The target is reactive intermediate/imine deaminase, whose sequence is: MSTITDKKVVAASDAPPAVGPYSQGIRTGNFVYLAGQIPLVGDSGKLVDGGITEQTEQVIANIKALLASQGLDLGAVVKSTVFLYDMNDFAAMNAVYSKHFTAPYPARSTIQVARIPKDSLVEIEVVAVAA
The starting binder is a nanobody, numbered here sequentially from its first residue: QVQLQESGGGSVQPGGSLTLSCAASGYTLDGYDVGWFRQAPGKENEGVAAIGPKGRYITYADSVKGRFTISRDNAKDTVYLRMNSLKPEDTAIYYCASKEFDFDYFGDAEYWGQGTQVTVSS

The predicted pose of the binder on its target:
Amino acid sequence: MSTITDKKVVAASDAPPAVGPYSQGIRTGNFVYLAGQIPLVGDSGKLVDGGITEQTEQVIANIKALLASQGLDLGAVVKSTVFLYDMNDFAAMNAVYSKHFTAPYPARSTIQVARIPKDSLVEIEVVAVAA
Amino acid sequence: QVQLQESGGGSVQPGGSLTLSCAASGYTLDGYDVGWFRQAPGKENEGVAAIGPKGRYITYADSVKGRFTISRDNAKDTVYLRMNSLKPEDTAIYYCASKEFDFDYFGDAEYWGQGTQVTVSS
């Protein structure tokens, strides 16, 4: 039985690149840990136009791109953490979230924070498990 | 040539108003935090106000809260500092600076203006 010491970078060219001392994601064994995703469009350095609905769609698209690099989809997600700039955006964020995630749902935390990078309205990080 | 240029400084009486402008050339401001800083004679540089790239994050020094307002117009690559109820202690050279905040905490571009003088005296 192998140890869990291997640590492989997860990257996708159609998701925003890492621009600092972090990876877009890390795979160790069957676990995939993704960096928190903000609604950047590709490598443009710019947020998608629009408000919470459009930003949540882009965040989930970025997550999907990273998972796809590992042969996974959102059904593999077991934990999500949603960071909101404004908790009053919860219902609109959740409407988008519920279009993309299906039962059995990930365990989820949703919290309001003081600031999100690039003045984003939403950031989501996930943990997924490969079969 | 990448640079920031302040304008709008001048002399006013106590209780007066001025609006400072900070215009970027050679790059766009829409991905940058922008801050206003000031240096009074014989004093260290102090932060006055800052605004995030989309205008959601705004902070003020305690000494100017309720009197100064920072705003931005990304279509014009310009940030403004509206200064009301000016006091003699607001006399200083005012600088704007921009910094890209994009997950890299080291070595990113930081641009400063040349400064504009604000003088508040009777």
Every structure and every outcome below is computed by a structure prediction model, and none has been tested at the bench.

## F103M

The effect of F103M on binding, judged against the current lead (here the starting nanobody), is predicted to be neutral. Position 103 lies in CDR3, where F103 only grazes V19, G20 and P21 of the target. M103 makes no lasting contact with the target at all. Since so little is given up, a flat result is plausible: one greasy side chain replaces another at the margin of the interface. The starting nanobody remains the lead.

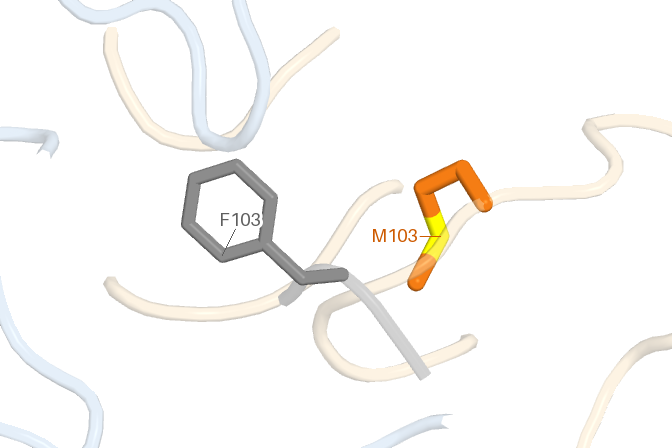
Close-up of F103M, with the old binder laid onto the new pose, the old side chain in gray and the new one in orange; no target residue, which would be blue, is close enough to be drawn. Dashes in these pictures mark polar contacts in a single prediction; the description keeps to bonds found in a majority of the models.

## R56Y/Y57L

Computed R56Y/Y57L against the current lead: negative for binding. Both residues sit in CDR2. In the lead, the backbone of R56 hydrogen-bonds to target residues Y85 and D119, its side chain packs against Y85, D119 and L121, and that side chain also hydrogen-bonds to the backbone of D119. Its neighbor Y57 packs on the target's R115. For the edited pair the model settles on no reliable placement, so there are no new contacts to compare. Leucine may lose the aromatic face that Y57 offers R115, but the pair cannot show which edit does the harm. The lead is unchanged.

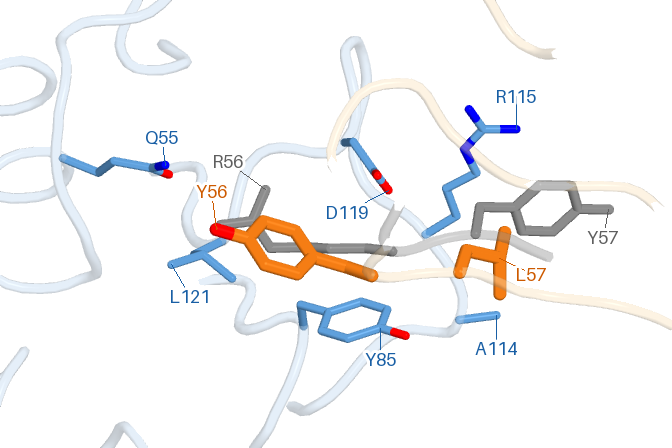
Close-up of R56Y/Y57L beside target residues Y85, R115, D119 and L121.

## R56H/F103S

Should R56H/F103S be adopted, the target is predicted to be held about equally tightly. H56 reproduces every contact of R56, including the side-chain hydrogen bond to the backbone of D119. In CDR3, S103 loses the faint touch of F103 on V19, G20 and P21. Elsewhere, the backbone of Y57 gains a hydrogen bond to D119, while P53 no longer packs on K118. Histidine is also polar and can still cover this patch, which may be why little changes. The starting nanobody stays in front.

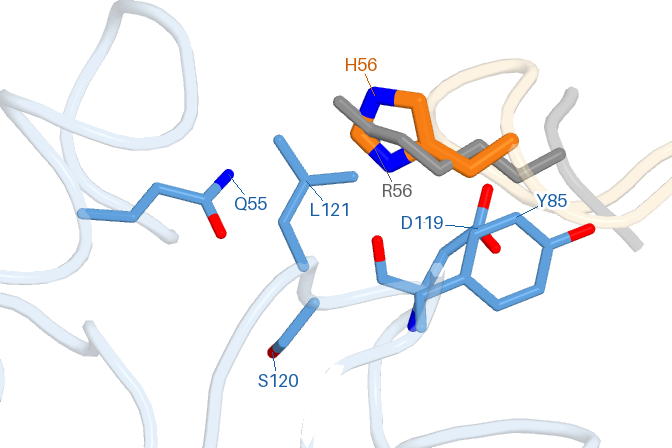
Close-up of R56H, with target residues Y85, D119 and L121 among those drawn.

## Y57L

Binding to the target under Y57L is predicted to be impaired. This candidate tests the CDR2 edit alone. Y57 packs on R115 of the target, whereas L57 is given no dependable position. Leucine is greasy but not aromatic, so it probably makes a poorer partner for the positively charged R115. Y57L is therefore enough by itself to weaken the prediction, although the part played by R56Y in the earlier pair stays open. The edit is not carried forward.

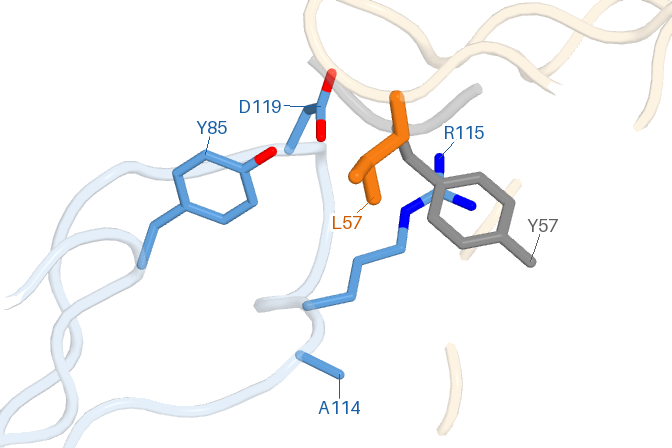
Close-up of Y57L, with target residues Y85, A114, R115 and D119.

## D30G/G55F

With D30G/G55F in place, predicted binding falls. D30, in CDR1, forms a salt bridge with the target's K46, and glycine has no charge with which to replace it. G55, in CDR2, hydrogen-bonds through its backbone to D119, and phenylalanine puts a large ring where there was no side chain. Neither new residue is placed with confidence. Lost charge and added bulk are both reasonable suspects, and this candidate cannot separate them. The lead stands.

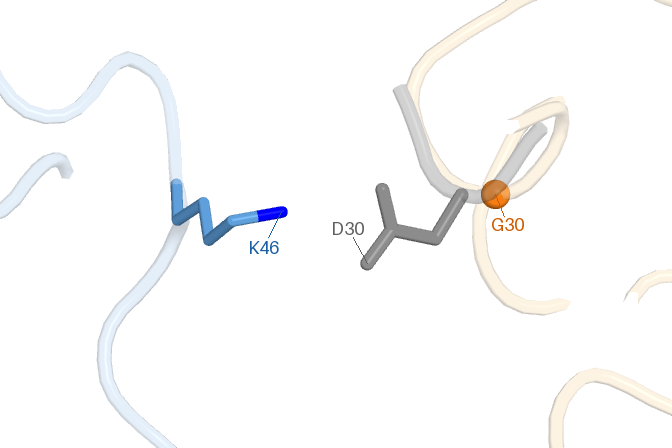
Close-up of D30G, with the variant laid onto the earlier design's pose and target residue K46 shown.

## Y57E

As long as Y57E is included, the binder is expected to underperform the current lead. Glutamate could in principle pair its negative charge with R115, the residue that Y57 packs on, yet the model finds no firm position for E57. Together with the leucine result, this suggests that an aromatic surface matters more here than either greasiness or opposite charge. Y57 is kept.

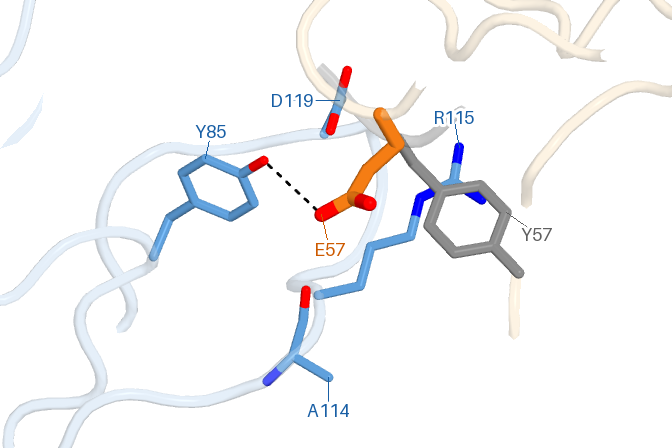
Close-up of Y57E, with target residues Y85, A114, R115 and D119.

## P53E/Y57W

The effect of P53E/Y57W on binding, judged against the current lead, is a predicted improvement. In CDR2, P53 packs on K118 and D119 of the target. E53 still packs on K118, adds a salt bridge to it, and hydrogen-bonds through its backbone to D119. W57 keeps the packing on R115 and gains a backbone hydrogen bond to D119. Meanwhile D30 loses its salt bridge with K46, evidently an affordable loss in this setting. Opposite charge at 53 and a broader aromatic at 57 both fit the result, but the two arrive together and cannot be ranked. This candidate becomes the lead.

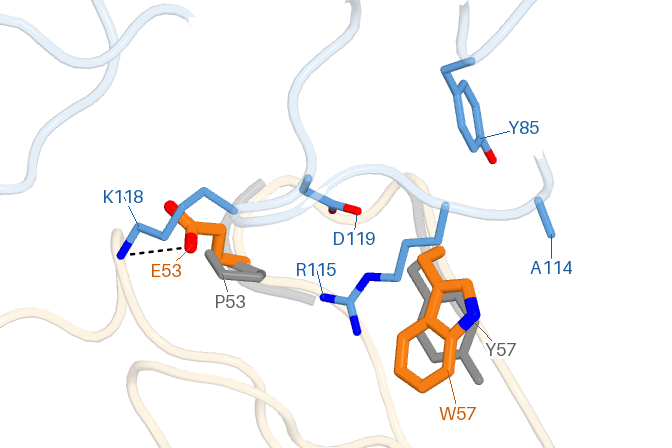
Close-up of P53E/Y57W, with target residues R115, K118 and D119 among those drawn.

## G52N

Computed G52N against the current lead: strongly negative for binding. G52 is a CDR2 glycine that lightly touches R115 and D119. No trustworthy position emerges for N52. Asparagine adds a polar side chain where glycine has none, and the likeliest reading is that this tight spot lacks room for it. The lead keeps G52.

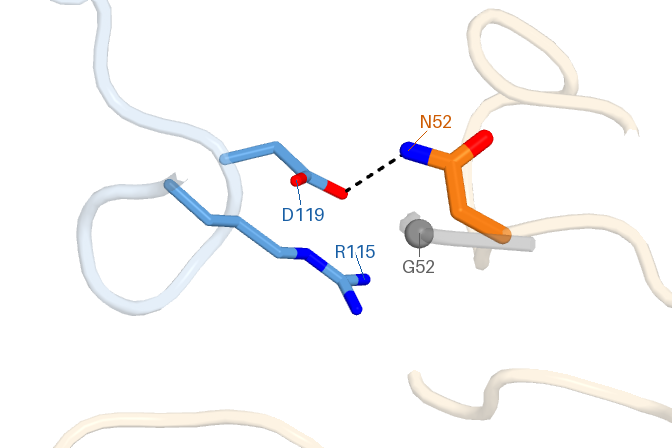
Close-up of G52N, with target residues R115 and D119.

## K54R/G55R

Should K54R/G55R be adopted, the target is predicted to be held far more weakly. In CDR2, K54 packs on D119 and hydrogen-bonds to it through its backbone, and G55 makes a backbone hydrogen bond to the same residue. Neither arginine receives a reliable placement. K54R preserves the positive charge, so the long side chain added at 55 looks the more disruptive change, though the pair does not prove it. Both edits are dropped.

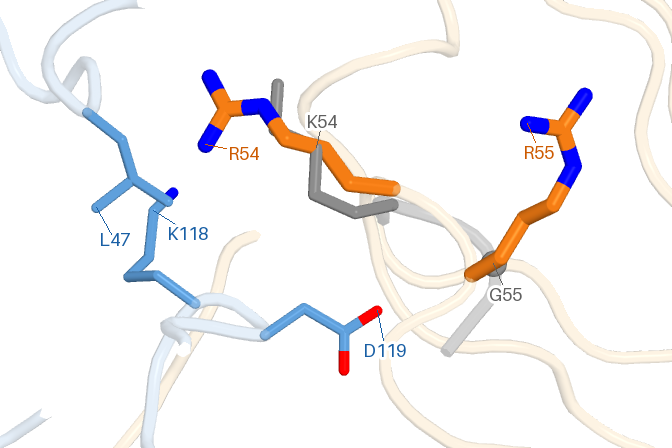
Close-up of K54R/G55R, with the variant laid onto the earlier design's pose and target residues L47, K118 and D119 shown.

## G55N

Binding to the target under G55N is predicted to be severely impaired. Here position 55 changes alone. The backbone hydrogen bond from G55 to D119 has no confirmed counterpart in N55, whose position the model leaves unresolved. Even a modest side chain seems to be too much at this point of CDR2, which agrees with the poor showing of the larger residues tried there in pairs. G55 stays.

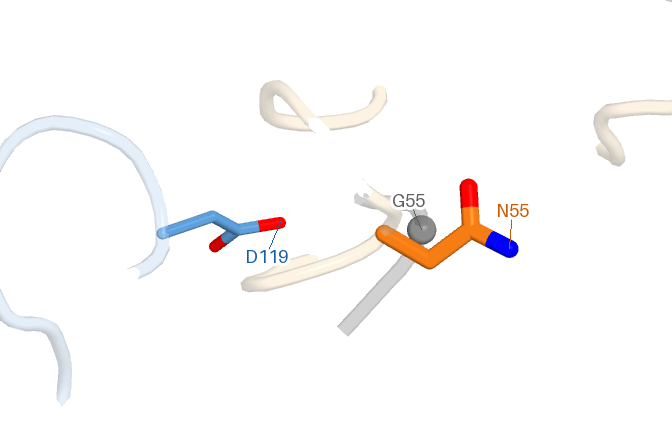
Close-up of G55N, with the variant laid onto the earlier design's pose and target residue D119 shown.

## E53Q/R56P

With E53Q/R56P in place, predicted binding falls sharply. E53 holds K118 by packing and a salt bridge, and its backbone hydrogen-bonds to D119. R56 contributes backbone hydrogen bonds to Y85 and D119, along with its side-chain contacts. The model places neither Q53 nor P56 securely. Glutamine lacks the charge for a salt bridge, and proline stiffens the backbone; either could be costly, and the candidate does not say which dominates. The lead is unaltered.

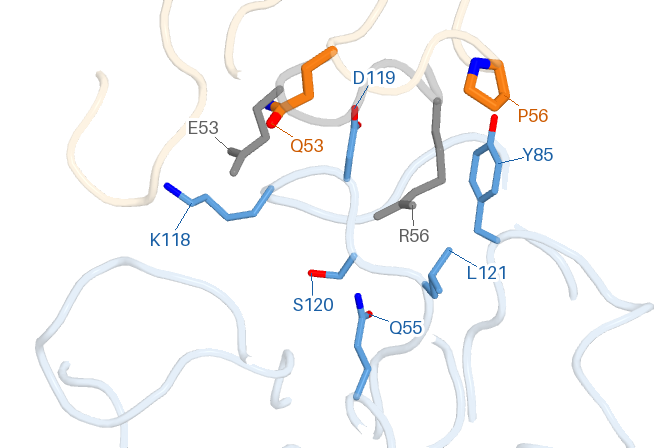
Close-up of E53Q/R56P, with target residues Y85, K118, D119 and L121 among those drawn.

## L29F/R56Y

As long as L29F/R56Y is included, the binder is expected to outbind the current lead. In CDR1, neither L29 nor F29 has a lasting contact with the target. In CDR2, Y56 keeps the backbone hydrogen bonds to Y85 and D119 and the packing on Y85, D119 and L121, but gives up the arginine side chain's hydrogen bond to the backbone of D119. W57 now packs on Y85 as well. An aromatic ring may suit this partly greasy patch better than a charged chain, though any indirect help from F29 is not isolated. Both edits join the lead.

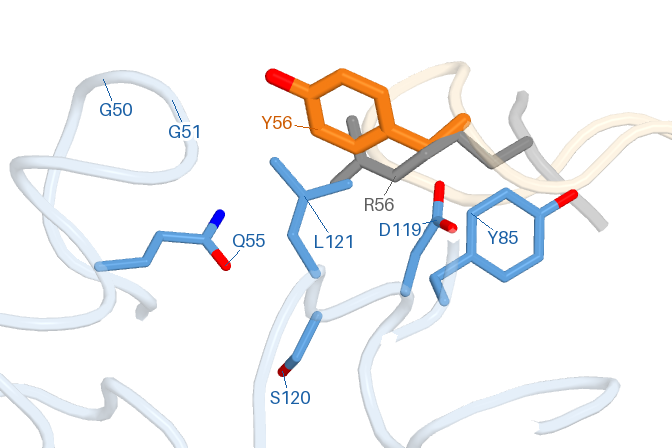
Close-up of R56Y, with target residues Y85, D119 and L121 among those drawn.

## F101G

The effect of F101G on binding, judged against the current lead, is a predicted improvement. F101, in CDR3, has no lasting target contact in this lead, although in the starting design it packs on P117. G101 merely brushes K118. The clearer change is next door, where the side chain of D102 gains a hydrogen bond to the backbone of K118. Removing a bulky, idle side chain may give the loop the freedom to make that contact. G101 is carried forward.

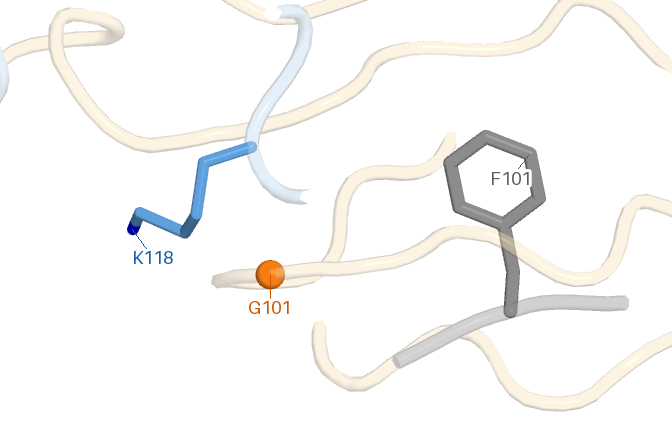
Close-up of F101G, with the old binder laid onto the new pose and target residue K118 shown.

## Y56R

Computed Y56R against the current lead: negative for binding. R56 recovers its side-chain hydrogen bond to the backbone of D119 and keeps the other contacts of Y56. However, E53 loses its backbone hydrogen bond to D119. The extra contact at 56 therefore does not pay for itself, which again hints that an uncharged aromatic suits this site. Y56 remains in the lead.

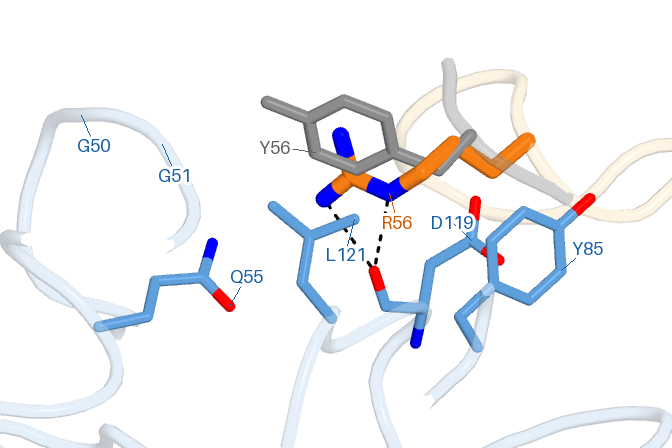
Close-up of Y56R, with target residues Y85, D119 and L121 among those drawn.

## Y56T

Should Y56T be adopted, the target is predicted to be held more weakly. T56 retains the backbone hydrogen bonds to Y85 and D119, but its side chain packs only on Y85, no longer reaching D119 or L121. The backbone contacts alone are apparently not enough, and threonine is probably too small to cover the patch. The lead stays as it is.

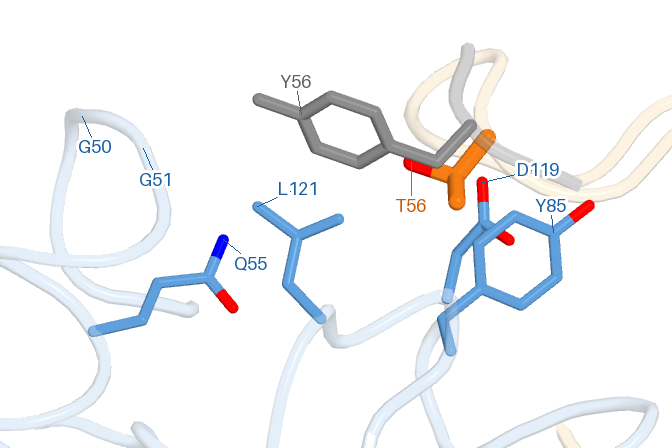
Close-up of Y56T, with target residues Y85, D119 and L121 among those drawn.

## F103M in the current lead

Binding to the target under F103M is predicted to be improved. In this lead, F103 hydrogen-bonds through its backbone to R115, and M103 does the same. The listed contacts therefore do not explain the gain. The same edit is neutral in the starting nanobody, so its value appears to depend on the surrounding sequence. M103 is adopted.

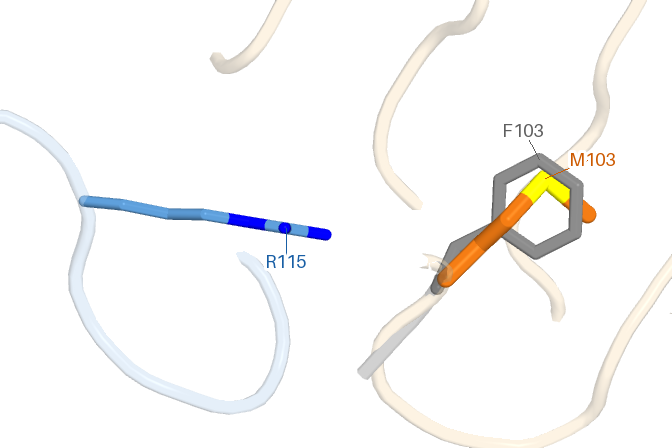
Close-up of F103M in the later design, with target residue R115.

## The final design

The best design overall is this last candidate, which carries L29F, P53E, R56Y, Y57W, F101G and F103M. It is predicted to bind far better than the starting nanobody, and the model is moderately confident in its interface.

The final sequence is: QVQLQESGGGSVQPGGSLTLSCAASGYTFDGYDVGWFRQAPGKENEGVAAIGEKGYWITYADSVKGRFTISRDNAKDTVYLRMNSLKPEDTAIYYCASKEGDMDYFGDAEYWGQGTQVTVSS

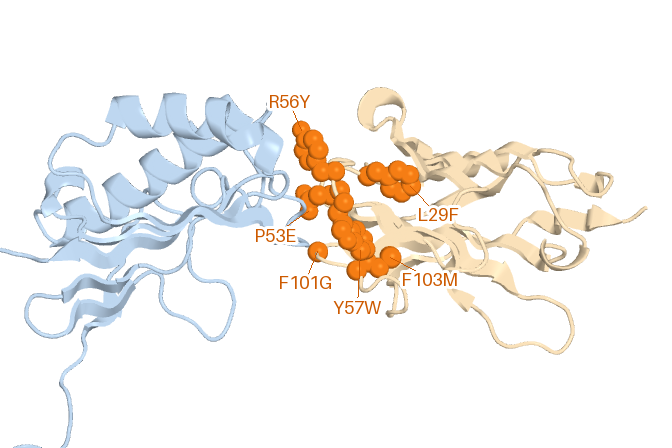
The whole final complex, with the target in pale blue, the binder in pale orange and the side chains that differ from the start as orange spheres.

## What this target wants from a binder

The predictions favor a CDR2 that lies close against D119 and its neighbors. Positions 52 and 55 are best left as glycine: asparagine at either one is strongly unfavorable by itself, and the bulkier residues tried at 55 also fail, though only in pairs. K54 is best kept, since it packs on L47 and D119, but its one replacement comes with a change at 55 and is not a clean test.

Position 57 calls for a broad aromatic against R115. Leucine and glutamate both weaken the prediction, while tryptophan appears in a better design. Position 56 favors tyrosine, which covers Y85, D119 and L121; arginine and threonine are each worse in its place. A negative charge at 53 suits K118, with the reservation that glutamate arrives alongside Y57W and is removed only alongside R56P.

In CDR1, D33 keeps a salt bridge with R115 from start to finish and is never varied, so it is sensible to retain it. The bridge from D30 to K46 seems less essential, since it disappears in a design that is predicted to improve. In CDR3, a small residue at 101 is favored beside D102, which reaches the backbone of K118. Methionine at 103 helps only in the later design, for reasons the contacts do not reveal.

The main things to avoid are side chains on the CDR2 glycines, the loss of the aromatic at 57, and a small residue at 56.